Interviewer: The target is epoxide hydrolase from Colletotrichum higginsianum. What kind of site does the binder face?

Designer: A surface made largely of loops, with some helix and strand, where many acidic side chains lie among nonpolar ones. Every structure and outcome discussed here is computed, and none is measured.

Interviewer: The target sequence is: MSETDLSVLCGYDWHWDSKNENIITFGEDGSGKLICRAELNVWIAAEFDWKLLGIGANKQQSDEDKRWWRSGRNVDPRTETVLMLEMTLTKRRIPSLGEADMSRYTINEDILTDDAFKSKRMHITLETGTFGTQFDARQKEELPETPKFKYRLTFDVSPYPKRNQWKDPDGAPDAMKFWEWTQFCGCQIG

The starting design, a 66-residue minibinder with two helices, is: GEREKRKVLRLVYDVEIRLENLQAINASYSEKAKAKRKKKILREIEEIIQALLKIVRALKAAVKAL

Structure prediction before any mutation:
Amino acid sequence: MSETDLSVLCGYDWHWDSKNENIITFGEDGSGKLICRAELNVWIAAEFDWKLLGIGANKQQSDEDKRWWRSGRNVDPRTETVLMLEMTLTKRRIPSLGEADMSRYTINEDILTDDAFKSKRMHITLETGTFGTQFDARQKEELPETPKFKYRLTFDVSPYPKRNQWKDPDGAPDAMKFWEWTQFCGCQIG
Amino acid sequence: GEREKRKVLRLVYDVEIRLENLQAINASYSEKAKAKRKKKILREIEEIIQALLKIVRALKAAVKAL
């Protein structure tokens, strides 16, 4: 359809799970929000800055870019758009867990190395269709009552920091492997 | 009804998955991390998780049999 790809990107919360715990959002003003939670804890509740570097075309494709689409998927130009973005995670905290003052929490720069706050480039494929979350798809058994979404973003590089960008990845980061989480869904339809 | 059964079953799966995630988190602590936390407390948490998982799995089996 003719809804602009940027209006879709900026128009929804993007969910890795169906529990509203792991979310990325893109603001039209070039800001964004990233939330990383697992089982009673918050590790990241931060703003990021982003800018669009290209739409639908890669001025230069890297071997990494080619690798993500070689996973057996065919790109359908009518239902998929590729966006190239630059993202920079910041230390600016956002409200989470129901409250405005997150200053007492051990999050963001308390648990991430300085490298986590350097800019990174990524390719994001925006798809229109009917999608379940990556959380649901990764379970050992097919789950009943999975929510469905109209849009899916697929990141070639997870928006969550790599393992070596965590000061102490023992525990939840190593168990959950947030840096492997790459597909986020928007606009729930069922 | 069938839809209500599926909704209840999903909740049982959700609880099981959360307990399994807690179990994996607890098991992922390195020996250095265990030295920073009391080893006994971590063991007691694991025992509680195991007991709850046993209950949830029995409930899941019972719901599936409906």

Each variant is compared with the incumbent, the best design so far. What does the binder substitution R10L do?

Designer: It is predicted to be strongly deleterious. R10, on the binder's first helix, forms a salt bridge with target D136, hydrogen bonds to S18 and the P144 backbone, and lies against L143, P144 and E145. Leucine cannot make those polar links, which may be why the variant has no reliable placement on the target.

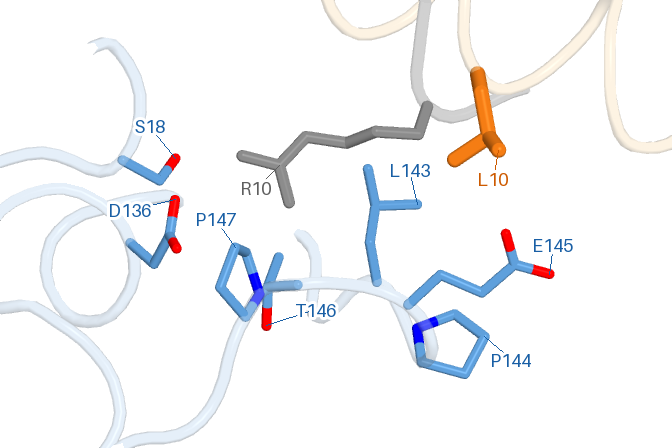
Binder R10L near target S18, D136 and P144, with the old side chain gray, the new one orange and target residues blue. Throughout, dashed lines are the polar contacts of just the one model drawn; only those that persist from model to model count as bonds in the text.

Interviewer: What about R6K together with L9Q?

Designer: That variant scores far below the incumbent. Both first-helix residues rest on target P144, and binder R6 also touches target E145 and pairs with its charge. The variant's docking is uncertain. A shorter cation and a polar replacement for leucine could each weaken this patch, but their effects cannot be separated.

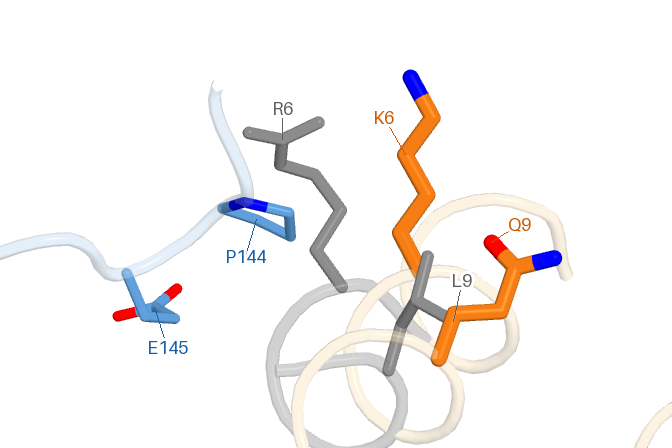
Binder R6K and L9Q beside target P144 and E145.

Interviewer: And R10M with K60L?

Designer: The pair is predicted to be strongly deleterious, and no dependable pose emerges. Methionine is long but lacks arginine's charged, hydrogen-bonding tip. Binder K60, on the second helix, also gives up the charge that pairs with target E141, so either loss could contribute.

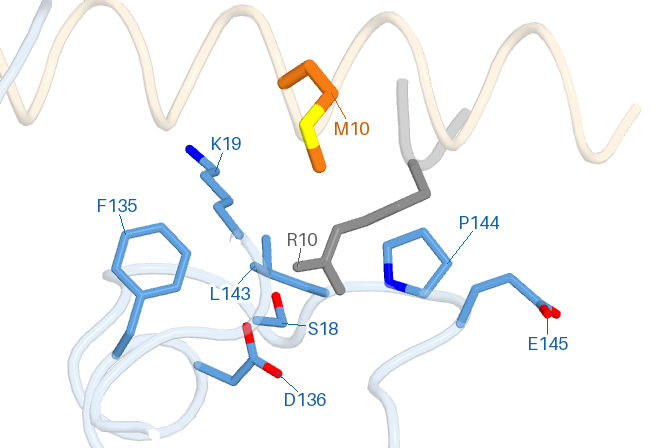
Binder R10M, overlaid on the earlier pose, near target S18, D136 and P144.

Interviewer: How does Y29D with K60R fare?

Designer: It scores far below the incumbent, with its position unresolved. Binder Y29, late in the first helix, lies against target D170 and G171. An aspartate there might be repelled by D170, although the accompanying K60R prevents blaming it alone.

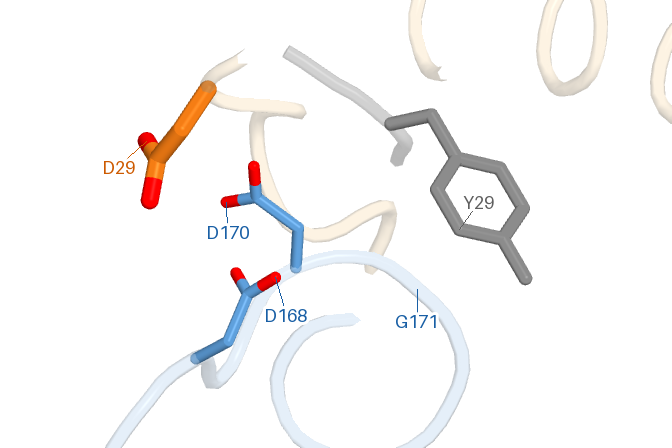
Binder Y29D, overlaid on the earlier pose, near target D168, D170 and G171.

Interviewer: What happens with R10W and Y13H?

Designer: They are predicted to be deleterious, and the new contacts are uncertain. Binder Y13 hydrogen bonds to target E141 and covers L143 and P144, a turn along the helix from binder R10. Plausibly, tryptophan cannot reproduce arginine's polar network, while histidine offers less nonpolar surface than tyrosine.

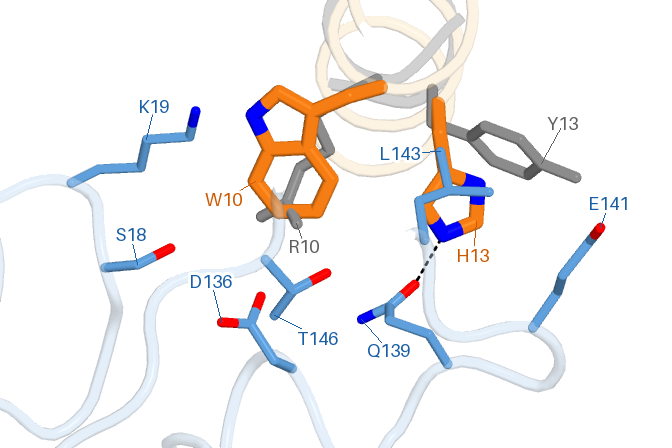
Binder R10W and Y13H near target S18, D136, E141 and L143.

Interviewer: And R3K with L22M?

Designer: The predicted effect is neutral, so neither is kept. Binder R3 only grazes target E145, and lysine there makes no lasting contact. Midway along the first helix, methionine leans on target E39 just as leucine does, leaving the interface much the same.

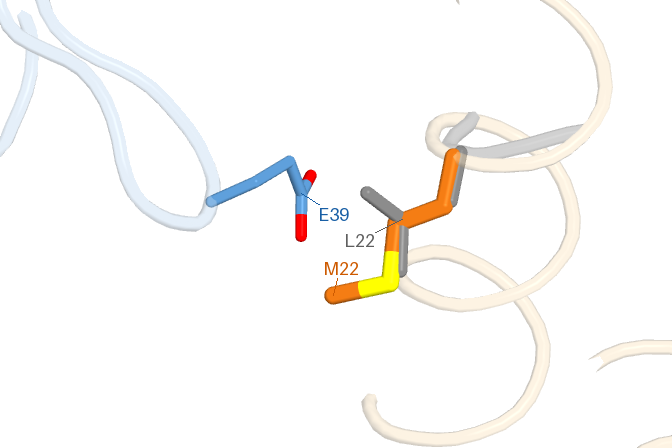
Binder L22M beside target E39.

Interviewer: What does R18L do?

Designer: It scores far below the incumbent and cannot be placed with confidence. Binder R18, in the middle of the first helix, forms salt bridges with target E21 and E39 while lying against the positive K19. Leucine removes that like-charge encounter, but losing the attraction to the glutamates apparently costs much more.

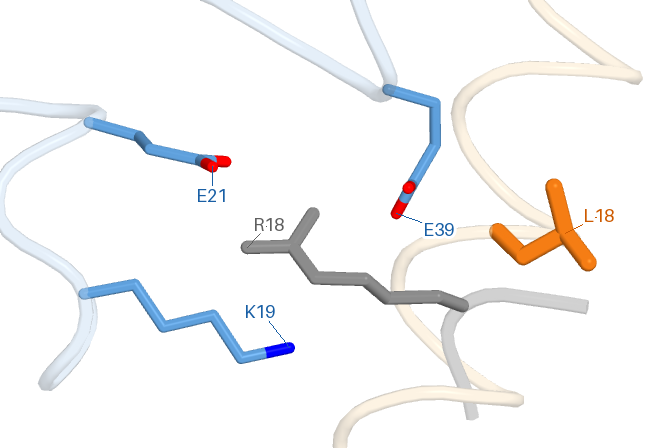
Binder R18L, overlaid on the earlier pose, near target K19, E21 and E39.

Interviewer: How about R10I?

Designer: It is predicted to be strongly deleterious, with no trustworthy pose. Isoleucine is short, branched and nonpolar, so it cannot replace arginine's bonds to target S18, D136 and the P144 backbone. As with leucine, hydrophobic contact alone seems insufficient here.

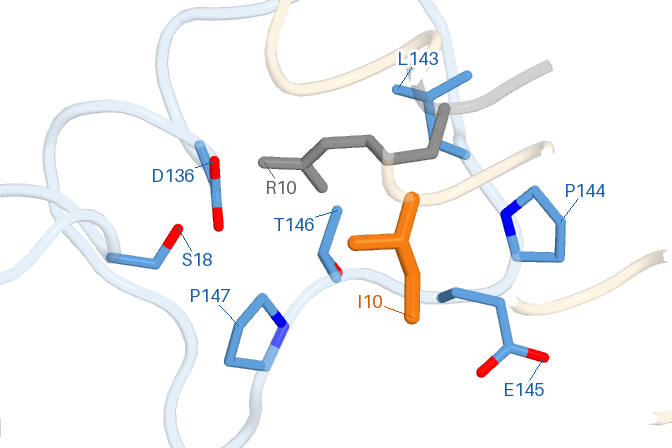
Binder R10I near target S18, D136, P144 and E145.

Interviewer: And Y13D?

Designer: This variant scores far below the incumbent, and its docking is unresolved. It removes the ring that covers target L143 and P144, and puts a negative charge where tyrosine hydrogen bonds to target E141. Lost packing and repulsion are both reasonable explanations.

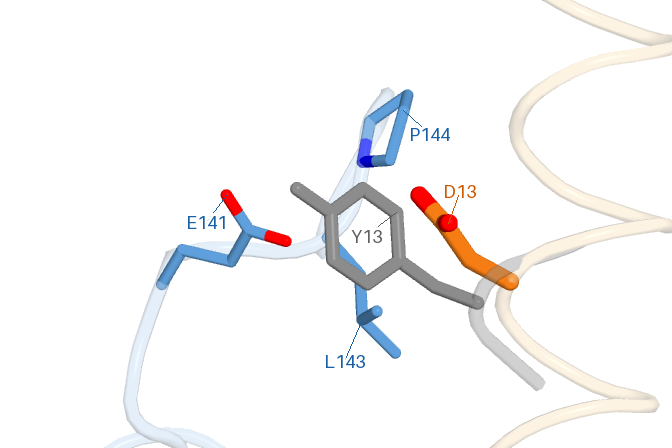
Binder Y13D beside target E141, L143 and P144.

Interviewer: What is the result for Y29H?

Designer: It is predicted to be strongly deleterious. Tyrosine's contact with target D170 and G171 gives way to an uncertain pose. Histidine is aromatic too, but smaller and more polar, which suggests that simply having a ring is not enough.

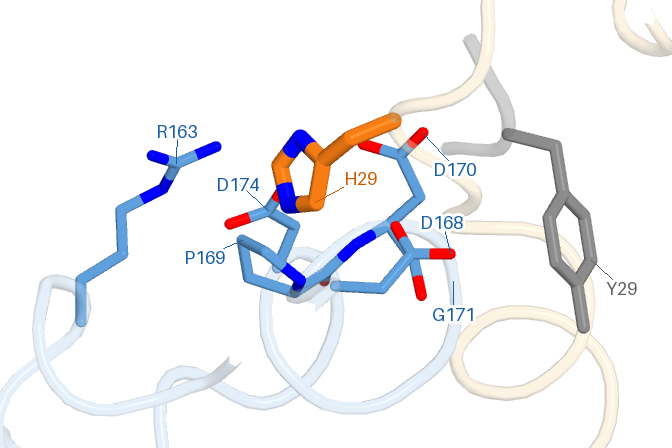
Binder Y29H, overlaid on the earlier pose, near target R163, D170, G171 and D174.

Interviewer: What about L11E with Y29L?

Designer: That variant scores above the starting design and becomes the incumbent. Binder L29 rests on target G171, without tyrosine's contact to D170, while binder position 11 has no persistent target contact before or after. Leucine may suit the exposed backbone at that glycine, and glutamate may suit a solvent-facing position, but neither earns the credit separately.

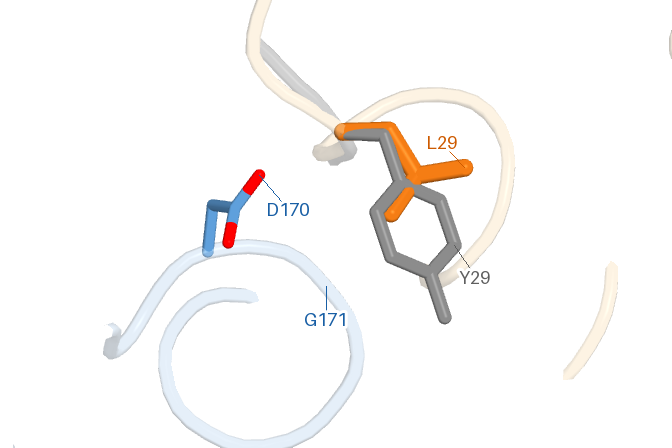
Binder Y29L beside target D170 and G171.

Interviewer: With those carried forward, what does R37E do?

Designer: It is predicted to be beneficial, and it is kept. This second-helix position has no stable target contact as either residue, so direct contacts do not explain the gain. Elsewhere, binder E11 gains a salt bridge with target K19. The charge reversal might act indirectly, perhaps by easing repulsion within a lysine-rich stretch of the binder.

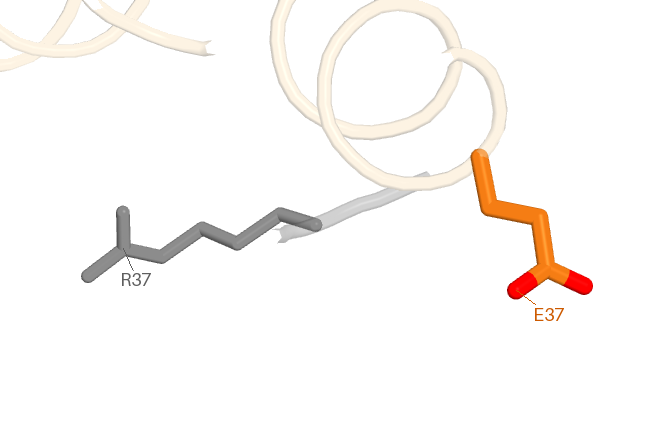
Binder R37E, with the old binder overlaid on the new pose and no target residue close enough to draw.

Interviewer: How does Y13F compare?

Designer: It scores about level with the incumbent, so tyrosine stays. Phenylalanine loses the hydrogen bond to target E141 but still lies against E141, L143 and P144. Binder K60 and K64 gain salt bridges with target E141, binder E16 comes near that same acid, and binder E11 loses its link to target K19. The ring appears to matter more than its hydroxyl.

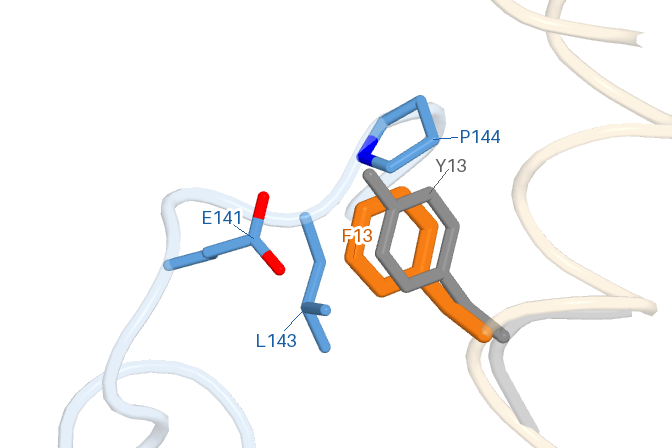
Binder Y13F beside target E141, L143 and P144.

Interviewer: And R10Q with K60L?

Designer: The combination is predicted to be strongly deleterious, leaving no reliable pose. In this incumbent, binder K60 only brushes target E141, whereas binder R10 keeps its network and also hydrogen bonds to the target's E145 backbone. That makes the shorter, uncharged glutamine the likelier cause, though it is not tested alone.

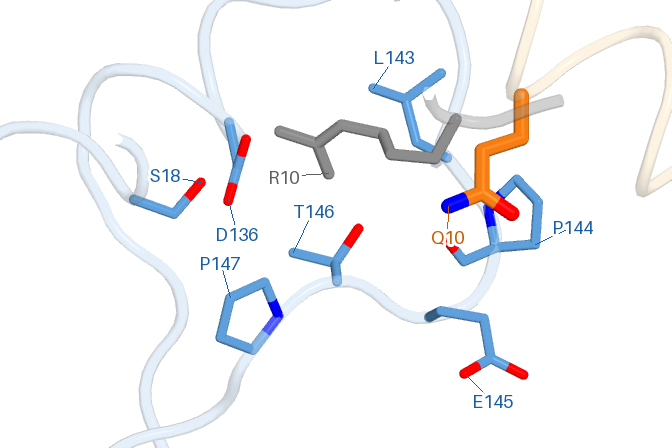
Binder R10Q near target S18, D136, P144 and E145.

Interviewer: What does R10I do on the present incumbent?

Designer: It scores below the incumbent, by less than it does on the starting design. Isoleucine still touches target P144 and E145, but arginine's hydrogen bonds, D136 salt bridge and L143 contact disappear. Binder K7 and E11 also lose their target contacts, while binder K60 pairs with target E141 and binder E16 approaches it. The polar links again seem hard to replace.

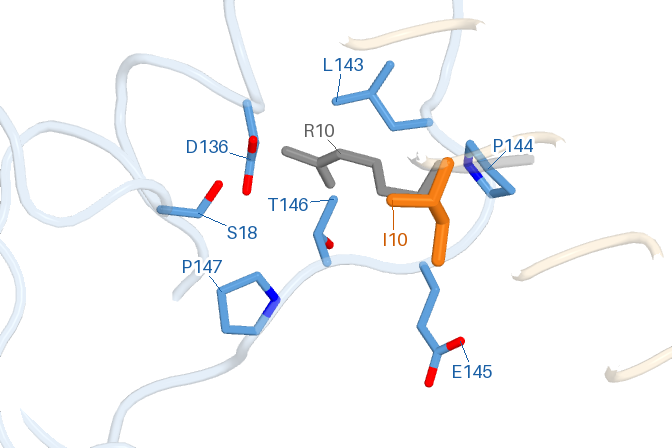
Binder R10I near target D136, L143, P144 and E145.

Interviewer: What about L22H?

Designer: It is predicted to be neutral and is not kept. Histidine preserves leucine's contact with target E39 and adds a hydrogen bond to it. That bond may do little more than replace one to water.

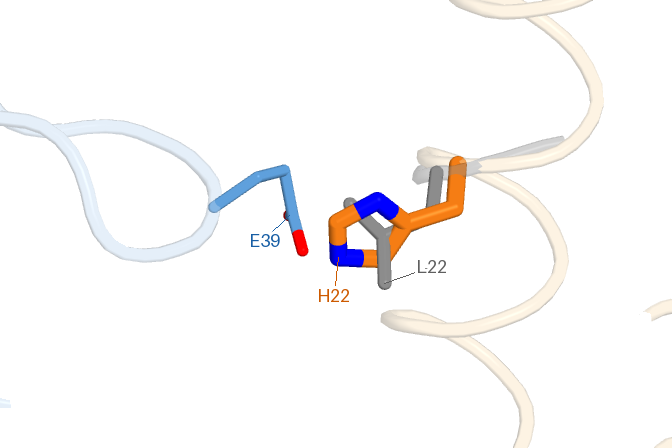
Binder L22H beside target E39.

Interviewer: And E11Y with K32R?

Designer: The variant scores about the same, so the incumbent stands. Binder K32, at the end of the first helix, forms salt bridges with target D170 and D174 near the positive R163, while arginine retains only the D170 contact. Binder positions 11 and 14 lose their salt bridges to target K19, and binder R18 moves near that lysine. Meanwhile, binder K60 and K64 pair with target E141, so gains and losses may cancel.

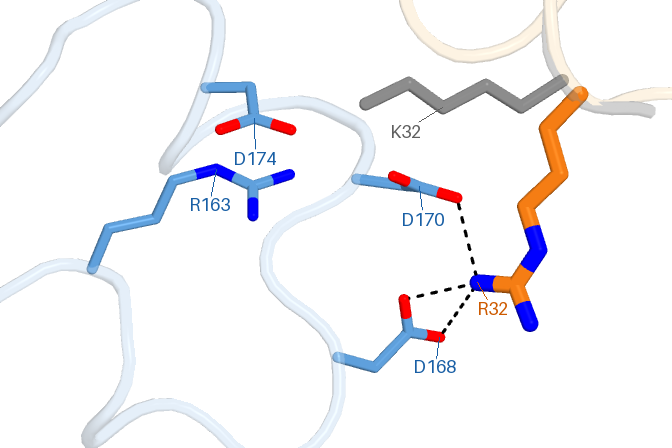
Binder K32R near target R163, D168, D170 and D174.

Interviewer: What does L22K do?

Designer: It is predicted to be beneficial and is carried forward. Leucine's simple contact with target E39 becomes a salt bridge. Since methionine and histidine bring no gain there, a full positive charge is probably what helps. The gain comes even though binder N21 loses its contacts with target E39, binder E11 loses its bridge to target K19, and binder R18 settles against that like-charged lysine.

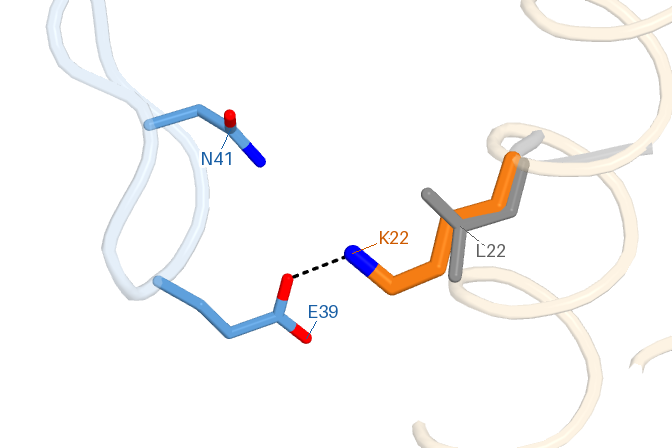
Binder L22K beside target E39 and N41.

Interviewer: Which design is best overall?

Designer: The one carrying L11E, L22K, Y29L and R37E. It scores far above the start, and its interface is predicted with confidence. Its sequence is: GEREKRKVLREVYDVEIRLENKQAINASLSEKAKAKEKKKILREIEEIIQALLKIVRALKAAVKAL

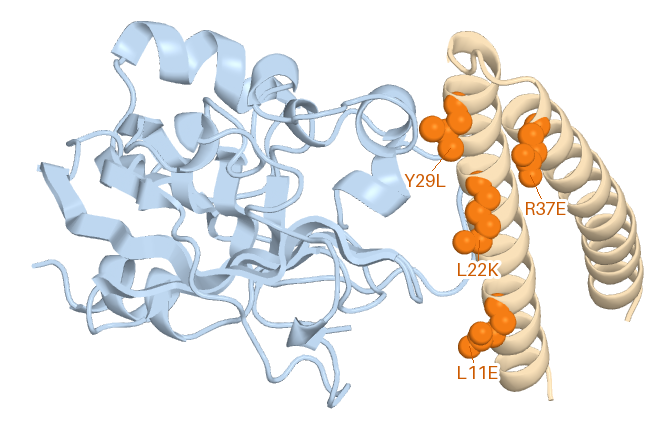
The whole final complex, with the target pale blue, the binder pale orange and side chains that differ from the start as orange spheres.

Interviewer: So what does this target want from a binder?

Designer: The predictions favor a long helix that offers positive charges to the target's acids, with nonpolar side chains between them. On the binder, they favor arginine at 10 for target S18, D136 and the nearby loop backbone, arginine at 18 for target E21 and E39, and lysine at 22 for E39. Binder position 13 suits tyrosine or phenylalanine over target L143 and P144. Position 29 suits a hydrophobic residue against target G171, although leucine's advantage is seen only alongside L11E. Away from the interface, glutamate is favored over arginine at 37.

In the final model, binder R6, D14 and K32 supply further salt bridges, binder I17 lies against target F135 and L143, and binder I25 meets target A172 and A175, though none is tested alone. The predictions argue against uncharged replacements for binder R10 or R18, aspartate at 13, and small polar residues at 29.